Substitutions in a nanobody directed at Cas5/CasD

The target was the type I-E CRISPR-associated protein Cas5/CasD from Chloroflexota: MPTLLLQCVAPLQSWDTQSRFGVRATGREPSKSGVVGLLCAALGRPRTEPVDDLATLRMGVRVDKEGQILRDWHTAGKGGYLKASGSVERKNLITSTRYYLSDAAFLVGLESDDLPLLKQLHAALSNPHWMLFLGRKACPPSLPPYLADGLKEESGLLNVLAAYPWLGRNQKQYDSLIQVRVVLEDDAGSQVFHDHPISFEKGNRQFAPRRASTTFIEKPPFHQVPGTSEVPGTLSKEEN

The starting binder was a nanobody of 112 residues: EVQLVESGGGLVQAGGSLRLSCVASGISLSGGANAWYRQPPGNERDWVATILQDKTFYADSVKGRFTVSRDNAKNTLYLQMNSLEPEDTATYYCWDDDDRIWGQGTLVTVSS

The predicted pose of the binder on its target:
Amino acid sequence: MPTLLLQCVAPLQSWDTQSRFGVRATGREPSKSGVVGLLCAALGRPRTEPVDDLATLRMGVRVDKEGQILRDWHTAGKGGYLKASGSVERKNLITSTRYYLSDAAFLVGLESDDLPLLKQLHAALSNPHWMLFLGRKACPPSLPPYLADGLKEESGLLNVLAAYPWLGRNQKQYDSLIQVRVVLEDDAGSQVFHDHPISFEKGNRQFAPRRASTTFIEKPPFHQVPGTSEVPGTLSKEEN
Amino acid sequence: EVQLVESGGGLVQAGGSLRLSCVASGISLSGGANAWYRQPPGNERDWVATILQDKTFYADSVKGRFTVSRDNAKNTLYLQMNSLEPEDTATYYCWDDDDRIWGQGTLVTVSS
């Protein structure tokens, strides 16, 4: 079954899921709603259009760099200045928490037998209709999500994810790796995420539960990624 | 009510400097993620810089020349632009990530 690969590599990413009582949490990997939203942006699909076709793609994530969680305290309300300590709060203010991942890198696989759809998505990633970002507009990608060799007609989402070269570039970091974490969509999985997109319509955003399982695989191959050699002054490379 | 208002744009010669300001009203910028974007004439909006807490992030094209900062007491986001080039000519927009709102933009023109 074919698989489309894309990458999520940036100094800052945010994969928030819907939360209760104003608390948001990012998973430690891309959410399905976030990835489908990125695909919609690449296609130029407005929020009013259905996402059923994209929501049926089976998603897997290989975690090449786990990154570090950063917390953002936010107060929604009537123009007040709110300190994180809660020293002064305005009446009727709602405190919420946002989470970001710094210095993370993810390989995302989207498995489907609908090869025409995967070809359309691959083409859209190479020439996006709208600006792409990794969860939130404060989080642009440092490398394009597009992978020129990302359309794999081979079998097995896990096999395709395991074979693709490690997205990191630092030899010392690679040498210290033993294995990488992979999160696979799995109807029999014990993990539940509330990130299956039903609707992105403003005022009617809806998400359903999605089951997944986590496995660990041997670290993927290491080699220089074509066309990504170090460029002086690039935001994406802080290796030296 | 809730808005972001950019100011500080104008005409400047290549090699010059400008400081842009974005004043928030109706919301607090403190603790949130804020960004600067720019839209060159006839082109799409491009990311310039992001600030989150004490961390700052820059597009490659501006790294080393531009500095994003925030004054929480004044509820204001800044973009210090140094060593300006004609390619920096654009309308500059402020973005607040928590409330997902844009400012109205301020035009920067860099003459050669």
């Amino acid at each position: 079954m074919p698989t489309l690969l894309l990458q999520c590599v940036a100094p800052l990413q945010s994969w928030d899921t819907q939360s209760r009582f104003g608390v948001r949490a990012t998973g430690r990997e891309p959410s399905k709603s976030g990835v489908v939203g990125l695909l919609c942006a690449a296609l130029g699909r407005p929020r009013t259009e259905p996402v059923d076709d994209l929501a049926t793609l089976r998603m897997g994530v290989r975690v090449d760099k786990e990154g570090q969680i950063l917390r953002d305290w936010h107060t929604a309300g009537k123009g007040g200045y709110l300190k994180a300590s809660g020293s002064v709060e305005r009446k009727n203010l709602i405190t919420s928490t946002r989470y970001y991942l710094s210095d993370a890198a993810f390989l995302v696989g989207l498995e489907s037998d609908d090869l025409p759809l995967l070809k359309q998505l691959h083409a859209a990633l190479s020439n996006p209709h709208w600006m792409l970002f990794l969860g939130r507009k404060a989080c642009p990608p440092s490398l394009p999500p597009y992978l020129a060799d990302g359309l794999k007609e081979e079998s097995g989402l896990l096999n395709v994810l395991a074979a693709y070269p490690w997205l990191g570039r630092n030899q010392k970091q690679y040498d210290s790796l033993i294995q990488v974490r992979v999160v696979l969509e799995d109807d029999a999985g014990s993990q539940v995420f509330h990130d299956h997109p039903i609707s992105f319509e403003k005022g009617n955003r809806q998400f359903a539960p999605r089951r997944a399982s986590t496995t660990f695989i041997e670290k993927p191959p290491f080699h220089q990624v074509p066309g990504t050699s170090e460029v002086p002054g690039t935001l994406s490379k802080e290796e030296n | 009510e809730v808005q972001l208002v950019e100011s500080g744009g104008g005409l400047v010669q290549a090699g010059g400097s400008l400081r842009l300001s974005c004043v928030a009203s109706g919301i607090s910028l403190s603790g949130g993620a804020n960004a600067w974007y720019r839209q060159p004439p006839g082109n799409e909006r491009d990311w310039v810089a992001t600030i989150l807490q004490d961390k700052t992030f820059y597009a490659d094209s501006v790294k080393g020349r531009f500095t994003v900062s925030r004054d929480n007491a004044k509820n204001t986001l800044y973009l210090q632009m140094n060593s300006l080039e004609p390619e920096d000519t654009a309308t500059y927009y402020c973005w607040d990530d928590d409330d997902r709102i844009w400012g109205q933009g301020t035009l920067v023109t860099v003459s050669s």

Residues are numbered sequentially along each chain, not by an antibody scheme. Every complex here was modelled and every outcome predicted, with nothing measured.

The site on the target combined strands, bearing residues such as Leu70, Asp72, His74, Arg98 and Tyr100, with loops that supplied Pro11, Leu12, Met131, Arg136, Lys137, Ala138 and Pro140. In the starting complex, the binder's CDR1 touched target Tyr100, its CDR2 lay against Pro11, Leu12 and Leu70, and its CDR3 reached His74 and Arg136. Aromatic side chains from the binder's framework covered target Met131, Lys137 and Pro140. Each step was made on the best design so far, the incumbent, and judged against it.

1. Honestly, the Ala33→Tyr mutant looked like a large loss in predicted binding. The alanine, in CDR1, had rested against target Tyr100, and with tyrosine the binder could not be placed reliably. A phenol ring may have been too much for a space that suited a methyl group.

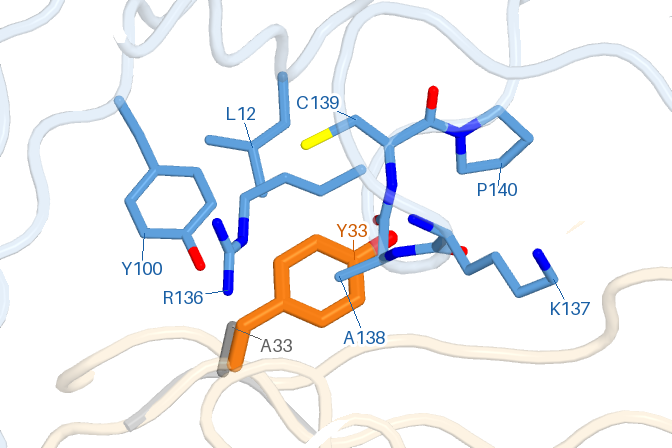
Ala33→Tyr laid onto the earlier pose, with the old side chain gray, the new one orange, and target residues including Tyr100 and Ala138 blue. Each close-up shows one of several predicted models, with close polar atoms joined by dashes; some don't hold up in repeat predictions, and the text doesn't count them.

2. The binder was altered by Phe57→Tyr, and its predicted grip loosened greatly. This CDR2 phenylalanine had covered target Pro11 and Leu12. Tyrosine added only a hydroxyl, yet no dependable complex emerged, leaving no new contacts to explain the loss.

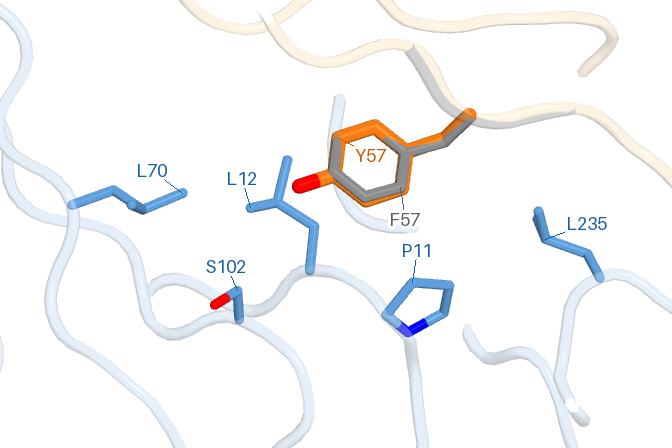
Phe57→Tyr laid onto the earlier pose, near target Pro11, Leu12 and Leu70.

3. With Thr50→Ser and Phe57→Val together, modelled engagement fell far below the incumbent's. Thr50, also in CDR2, had touched target Ala138 and hydrogen-bonded to its backbone. Both substitutions removed nonpolar surface, and the binder's position became uncertain, but neither could be blamed alone.

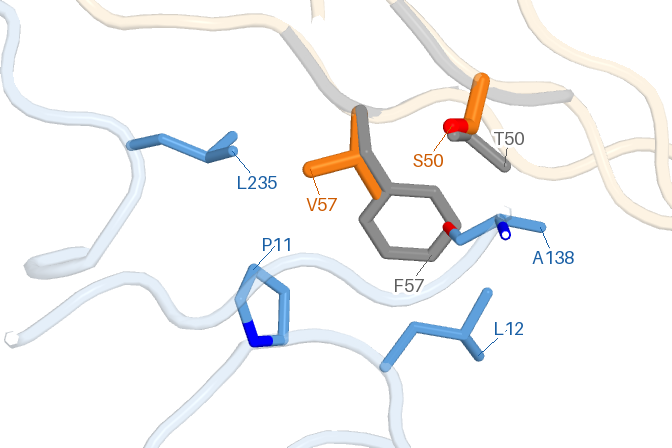
Thr50→Ser and Phe57→Val laid onto the earlier pose, with target Pro11, Leu12 and Ala138.

4. As for Ser30→Phe, the binder was predicted to hold the target much more loosely. This CDR1 serine had no lasting contact with the target, and the variant had no trustworthy placement. The contacts gave no explanation, though a bulky ring might have disturbed the loop.

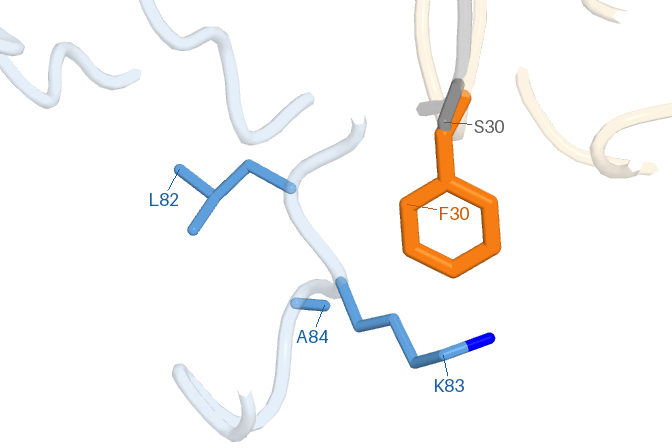
Ser30→Phe laid onto the earlier pose, beside target Leu82, Lys83 and Ala84.

5. The effect of Ser28→Lys on predicted binding was positive. The serine, in CDR1, had made no consistent contact, whereas the longer lysine just grazed target His74. Extra reach may have helped, although so light a touch was a thin explanation. The Lys28 variant became the incumbent.

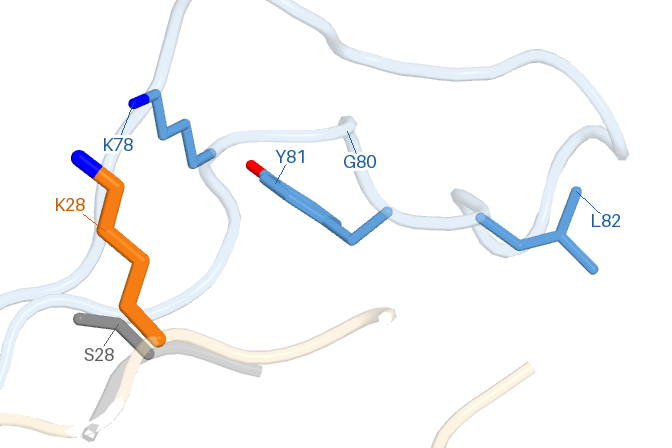
Ser28→Lys, with target Lys78, Gly80, Tyr81 and Leu82.

6. Introduced into this binder, Leu52→Val was a setback for computed binding. From CDR2, leucine had spanned target Leu12, Leu70 and Tyr100. Valine kept Leu12 and Tyr100 but lost Leu70, suggesting that it was too short to fill this hydrophobic patch.

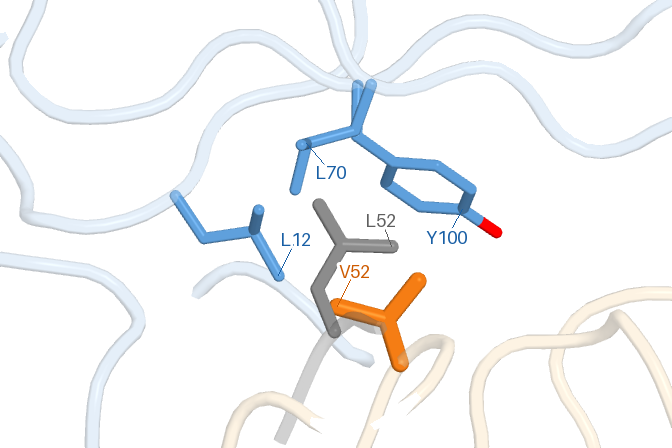
Leu52→Val among target Leu12, Leu70 and Tyr100.

7. Frankly, the Phe57→Lys mutant looked far worse in the prediction. The ring that had lain on target Pro11 and Leu12 gave way to a flexible, charged chain, and no convincing arrangement was found. Lysine was probably a poor match for those nonpolar partners.

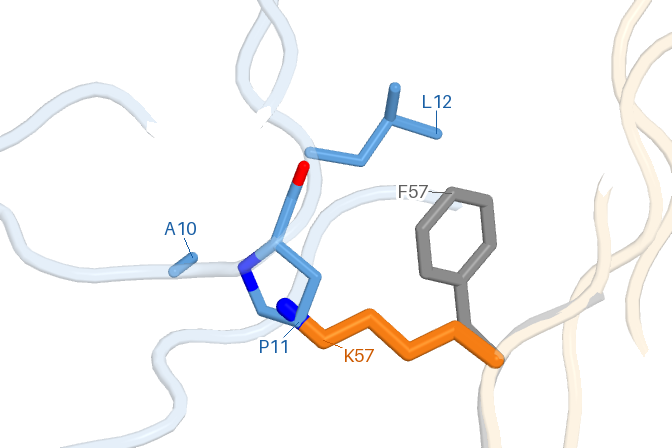
Phe57→Lys laid onto the earlier pose, near target Ala10, Pro11 and Leu12.

8. The binder was changed by Ala33→Ser, and its expected hold weakened sharply. Alanine's contact with target Tyr100 gave way to a complex too uncertain to interpret. Since even this small addition fared badly, as tyrosine had, the position seemed sensitive to polarity, added bulk or both.

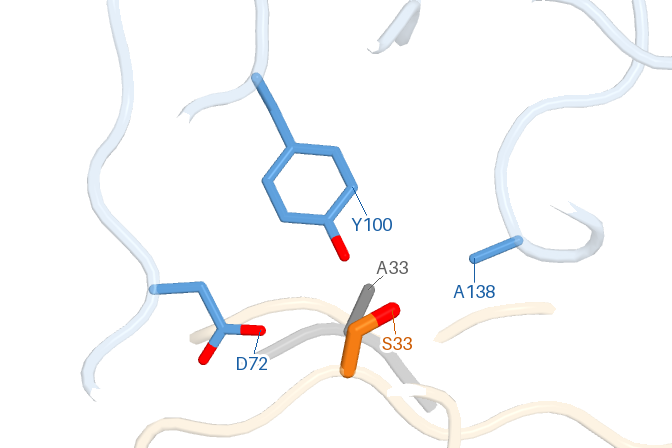
Ala33→Ser, with target Asp72, Tyr100 and Ala138.

9. With Thr50→Val and Leu52→Ala, predicted engagement was reduced relative to the incumbent. Valine touched target Ala138 and Pro140 but lacked the hydroxyl for threonine's hydrogen bond. Alanine only brushed target Leu12, giving up Leu70 and Tyr100. Nearby, binder Lys55 left target Leu70 for a salt bridge with Asp103, binder Gln53 picked up Leu70, and binder Tyr37 lost its packing against target Lys137. Either substitution could have caused the decline.

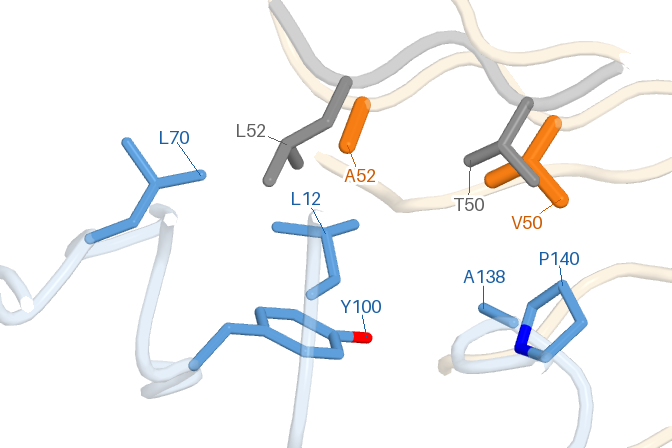
Thr50→Val and Leu52→Ala, with target Leu12, Leu70, Tyr100, Ala138 and Pro140.

10. As for Thr50→Ile, the variant was predicted to bind about as well as the incumbent. Isoleucine exchanged the hydrogen bond and packing at target Ala138 for contact with Pro140. Binder Arg45 gained target Met131, while binder Tyr37 stopped packing against target Lys137. Gains and losses apparently balanced, and threonine stayed.

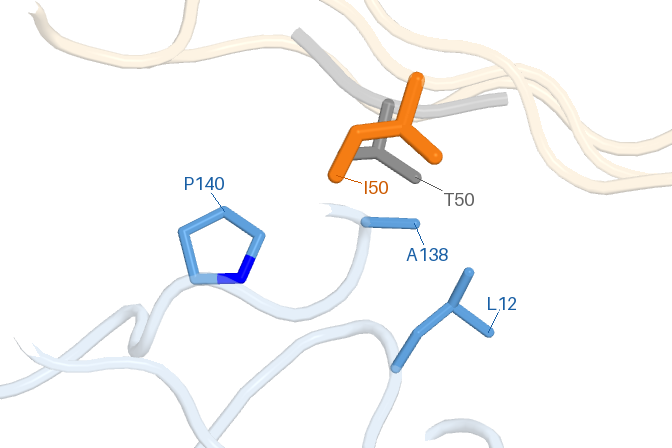
Thr50→Ile beside target Leu12, Ala138 and Pro140.

11. The joint effect of Asp98→Asn and Arg100→Glu, both in CDR3, on modelled binding was positive. Binder Asp98 had formed a salt bridge with target Arg98 but also sat near the negative target Asp72. Neutral asparagine removed that like-charge pairing, hydrogen-bonded to target Arg98 and stayed against His74. Binder Arg100 had lain near target Arg24 and Arg136, whereas glutamate formed a salt bridge with Arg136. Better charge matching was the likely reason, though the credit could not be divided. Both substitutions joined Lys28 in the incumbent.

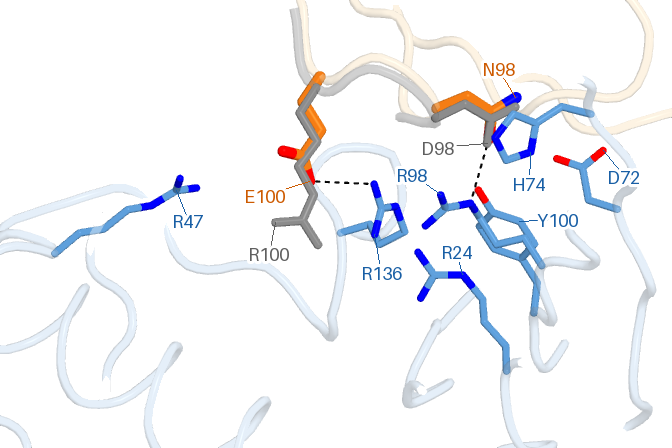
Asp98→Asn and Arg100→Glu, with target Arg24, Asp72, His74, Arg98 and Arg136.

12. Introduced into this incumbent, Phe57→Tyr was an improvement for predicted binding, and it was carried forward. Tyrosine covered target Pro11 and Leu12 just as phenylalanine had, but the binder shifted on the target. Those unchanged contacts did not explain the gain. The same substitution had fared very badly in step 2, so its value seemed to depend on the substitutions acquired since.

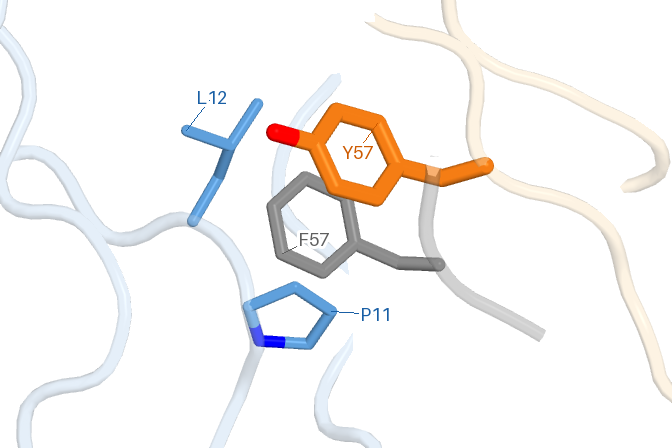
Phe57→Tyr against target Pro11 and Leu12.

13. The Thr50→Ile mutant of the new incumbent honestly looked like a big move backward in predicted binding. Isoleucine again traded target Ala138, with its hydrogen bond, for Pro140, and the binder moved. Binder Tyr37 swapped packing against target Lys137 for Phe133, binder Trp47 lost target Met131, and binder Asp97 gained a salt bridge with target Arg136. Losing the hydrogen bond had been tolerable in step 10, so this incumbent perhaps relied more on threonine to seat it.

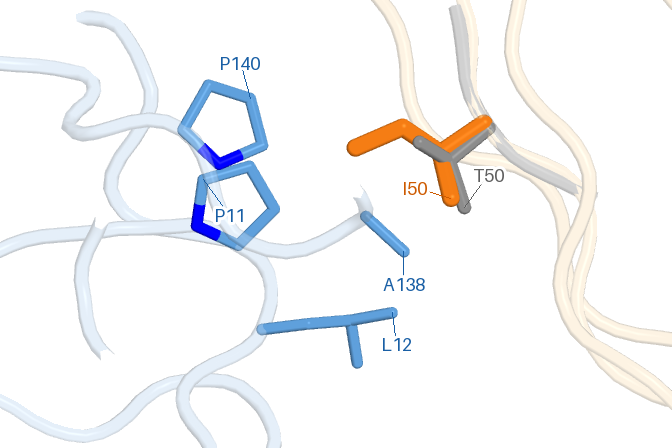
Thr50→Ile with the old binder laid onto the new pose, near target Pro11, Leu12, Ala138 and Pro140.

14. The binder was altered by Lys28→Thr and Thr50→Ile, and its computed grip loosened greatly. Lys28 had by now settled against target His74, whereas threonine there found no stable partner. Isoleucine again left target Ala138 for Pro140, with the same surrounding gains and losses as in step 13. Since Thr50→Ile alone had been very damaging, the cost of losing lysine remained unclear.

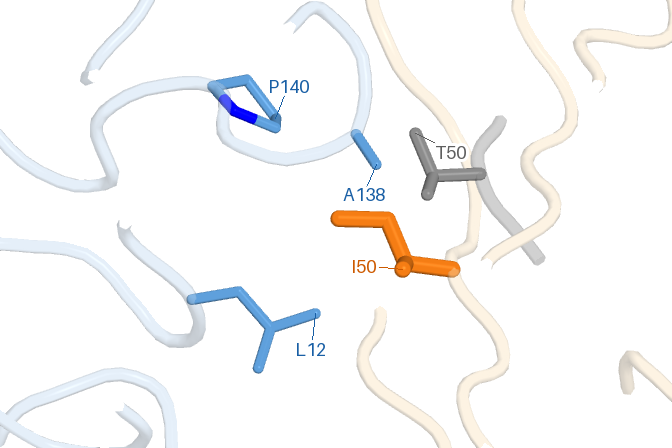
The Thr50→Ile substitution, with target Leu12, Ala138 and Pro140.

15. With Ala33→Trp, predicted engagement was greatly reduced relative to the incumbent. Alanine had both pressed against target Tyr100 and hydrogen-bonded to it through its own backbone, while the variant had no credible placement. Tryptophan probably crowded this close approach, consistent with alanine having also outperformed tyrosine and serine.

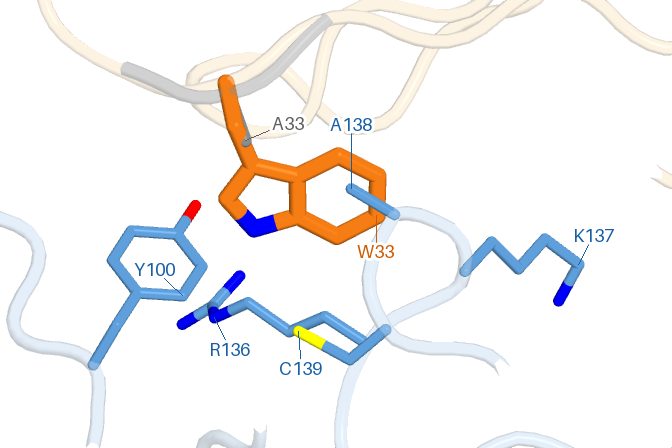
Ala33→Trp laid onto the earlier pose, near target Tyr100, Arg136, Lys137 and Ala138.

The best design overall came from step 12 and carried Ser28→Lys, Phe57→Tyr, Asp98→Asn and Arg100→Glu: EVQLVESGGGLVQAGGSLRLSCVASGIKLSGGANAWYRQPPGNERDWVATILQDKTYYADSVKGRFTVSRDNAKNTLYLQMNSLEPEDTATYYCWDDNDEIWGQGTLVTVSS

It was predicted to bind far better than the starting design, although confidence in its modelled interface was only moderate.

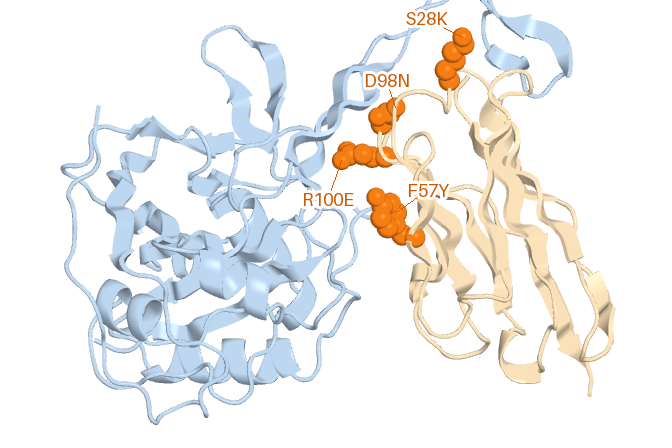
The whole final complex, with the target pale blue, the binder pale orange and the side chains that differ from the start as orange spheres.

For this target, the predictions favored a close fit in CDR1 and CDR2. That meant a small alanine at binder position 33 against target Tyr100, and a leucine at 52 long enough to reach target Leu70. It also meant a threonine at 50 to hydrogen-bond with the backbone of target Ala138, and an aromatic ring at 57 over target Pro11 and Leu12, with tyrosine preferred only in the later background.

Around that core, they favored lysine at binder position 28 near target His74 and, as a pair, neutral asparagine at 98 and acidic glutamate at 100, the latter facing target Arg136. Binder Tyr37, Trp47, Trp95, Asp97 and Trp102 also carried the interface, along the target stretch from Met131 to Pro140, but were never varied.

The predictions argued against enlarging binder residue 33, putting phenylalanine at 30, shortening 52, removing the ring at 57 or leaving like charges facing each other. They also cautioned against isoleucine at 50, which was neutral in one background and very costly in another.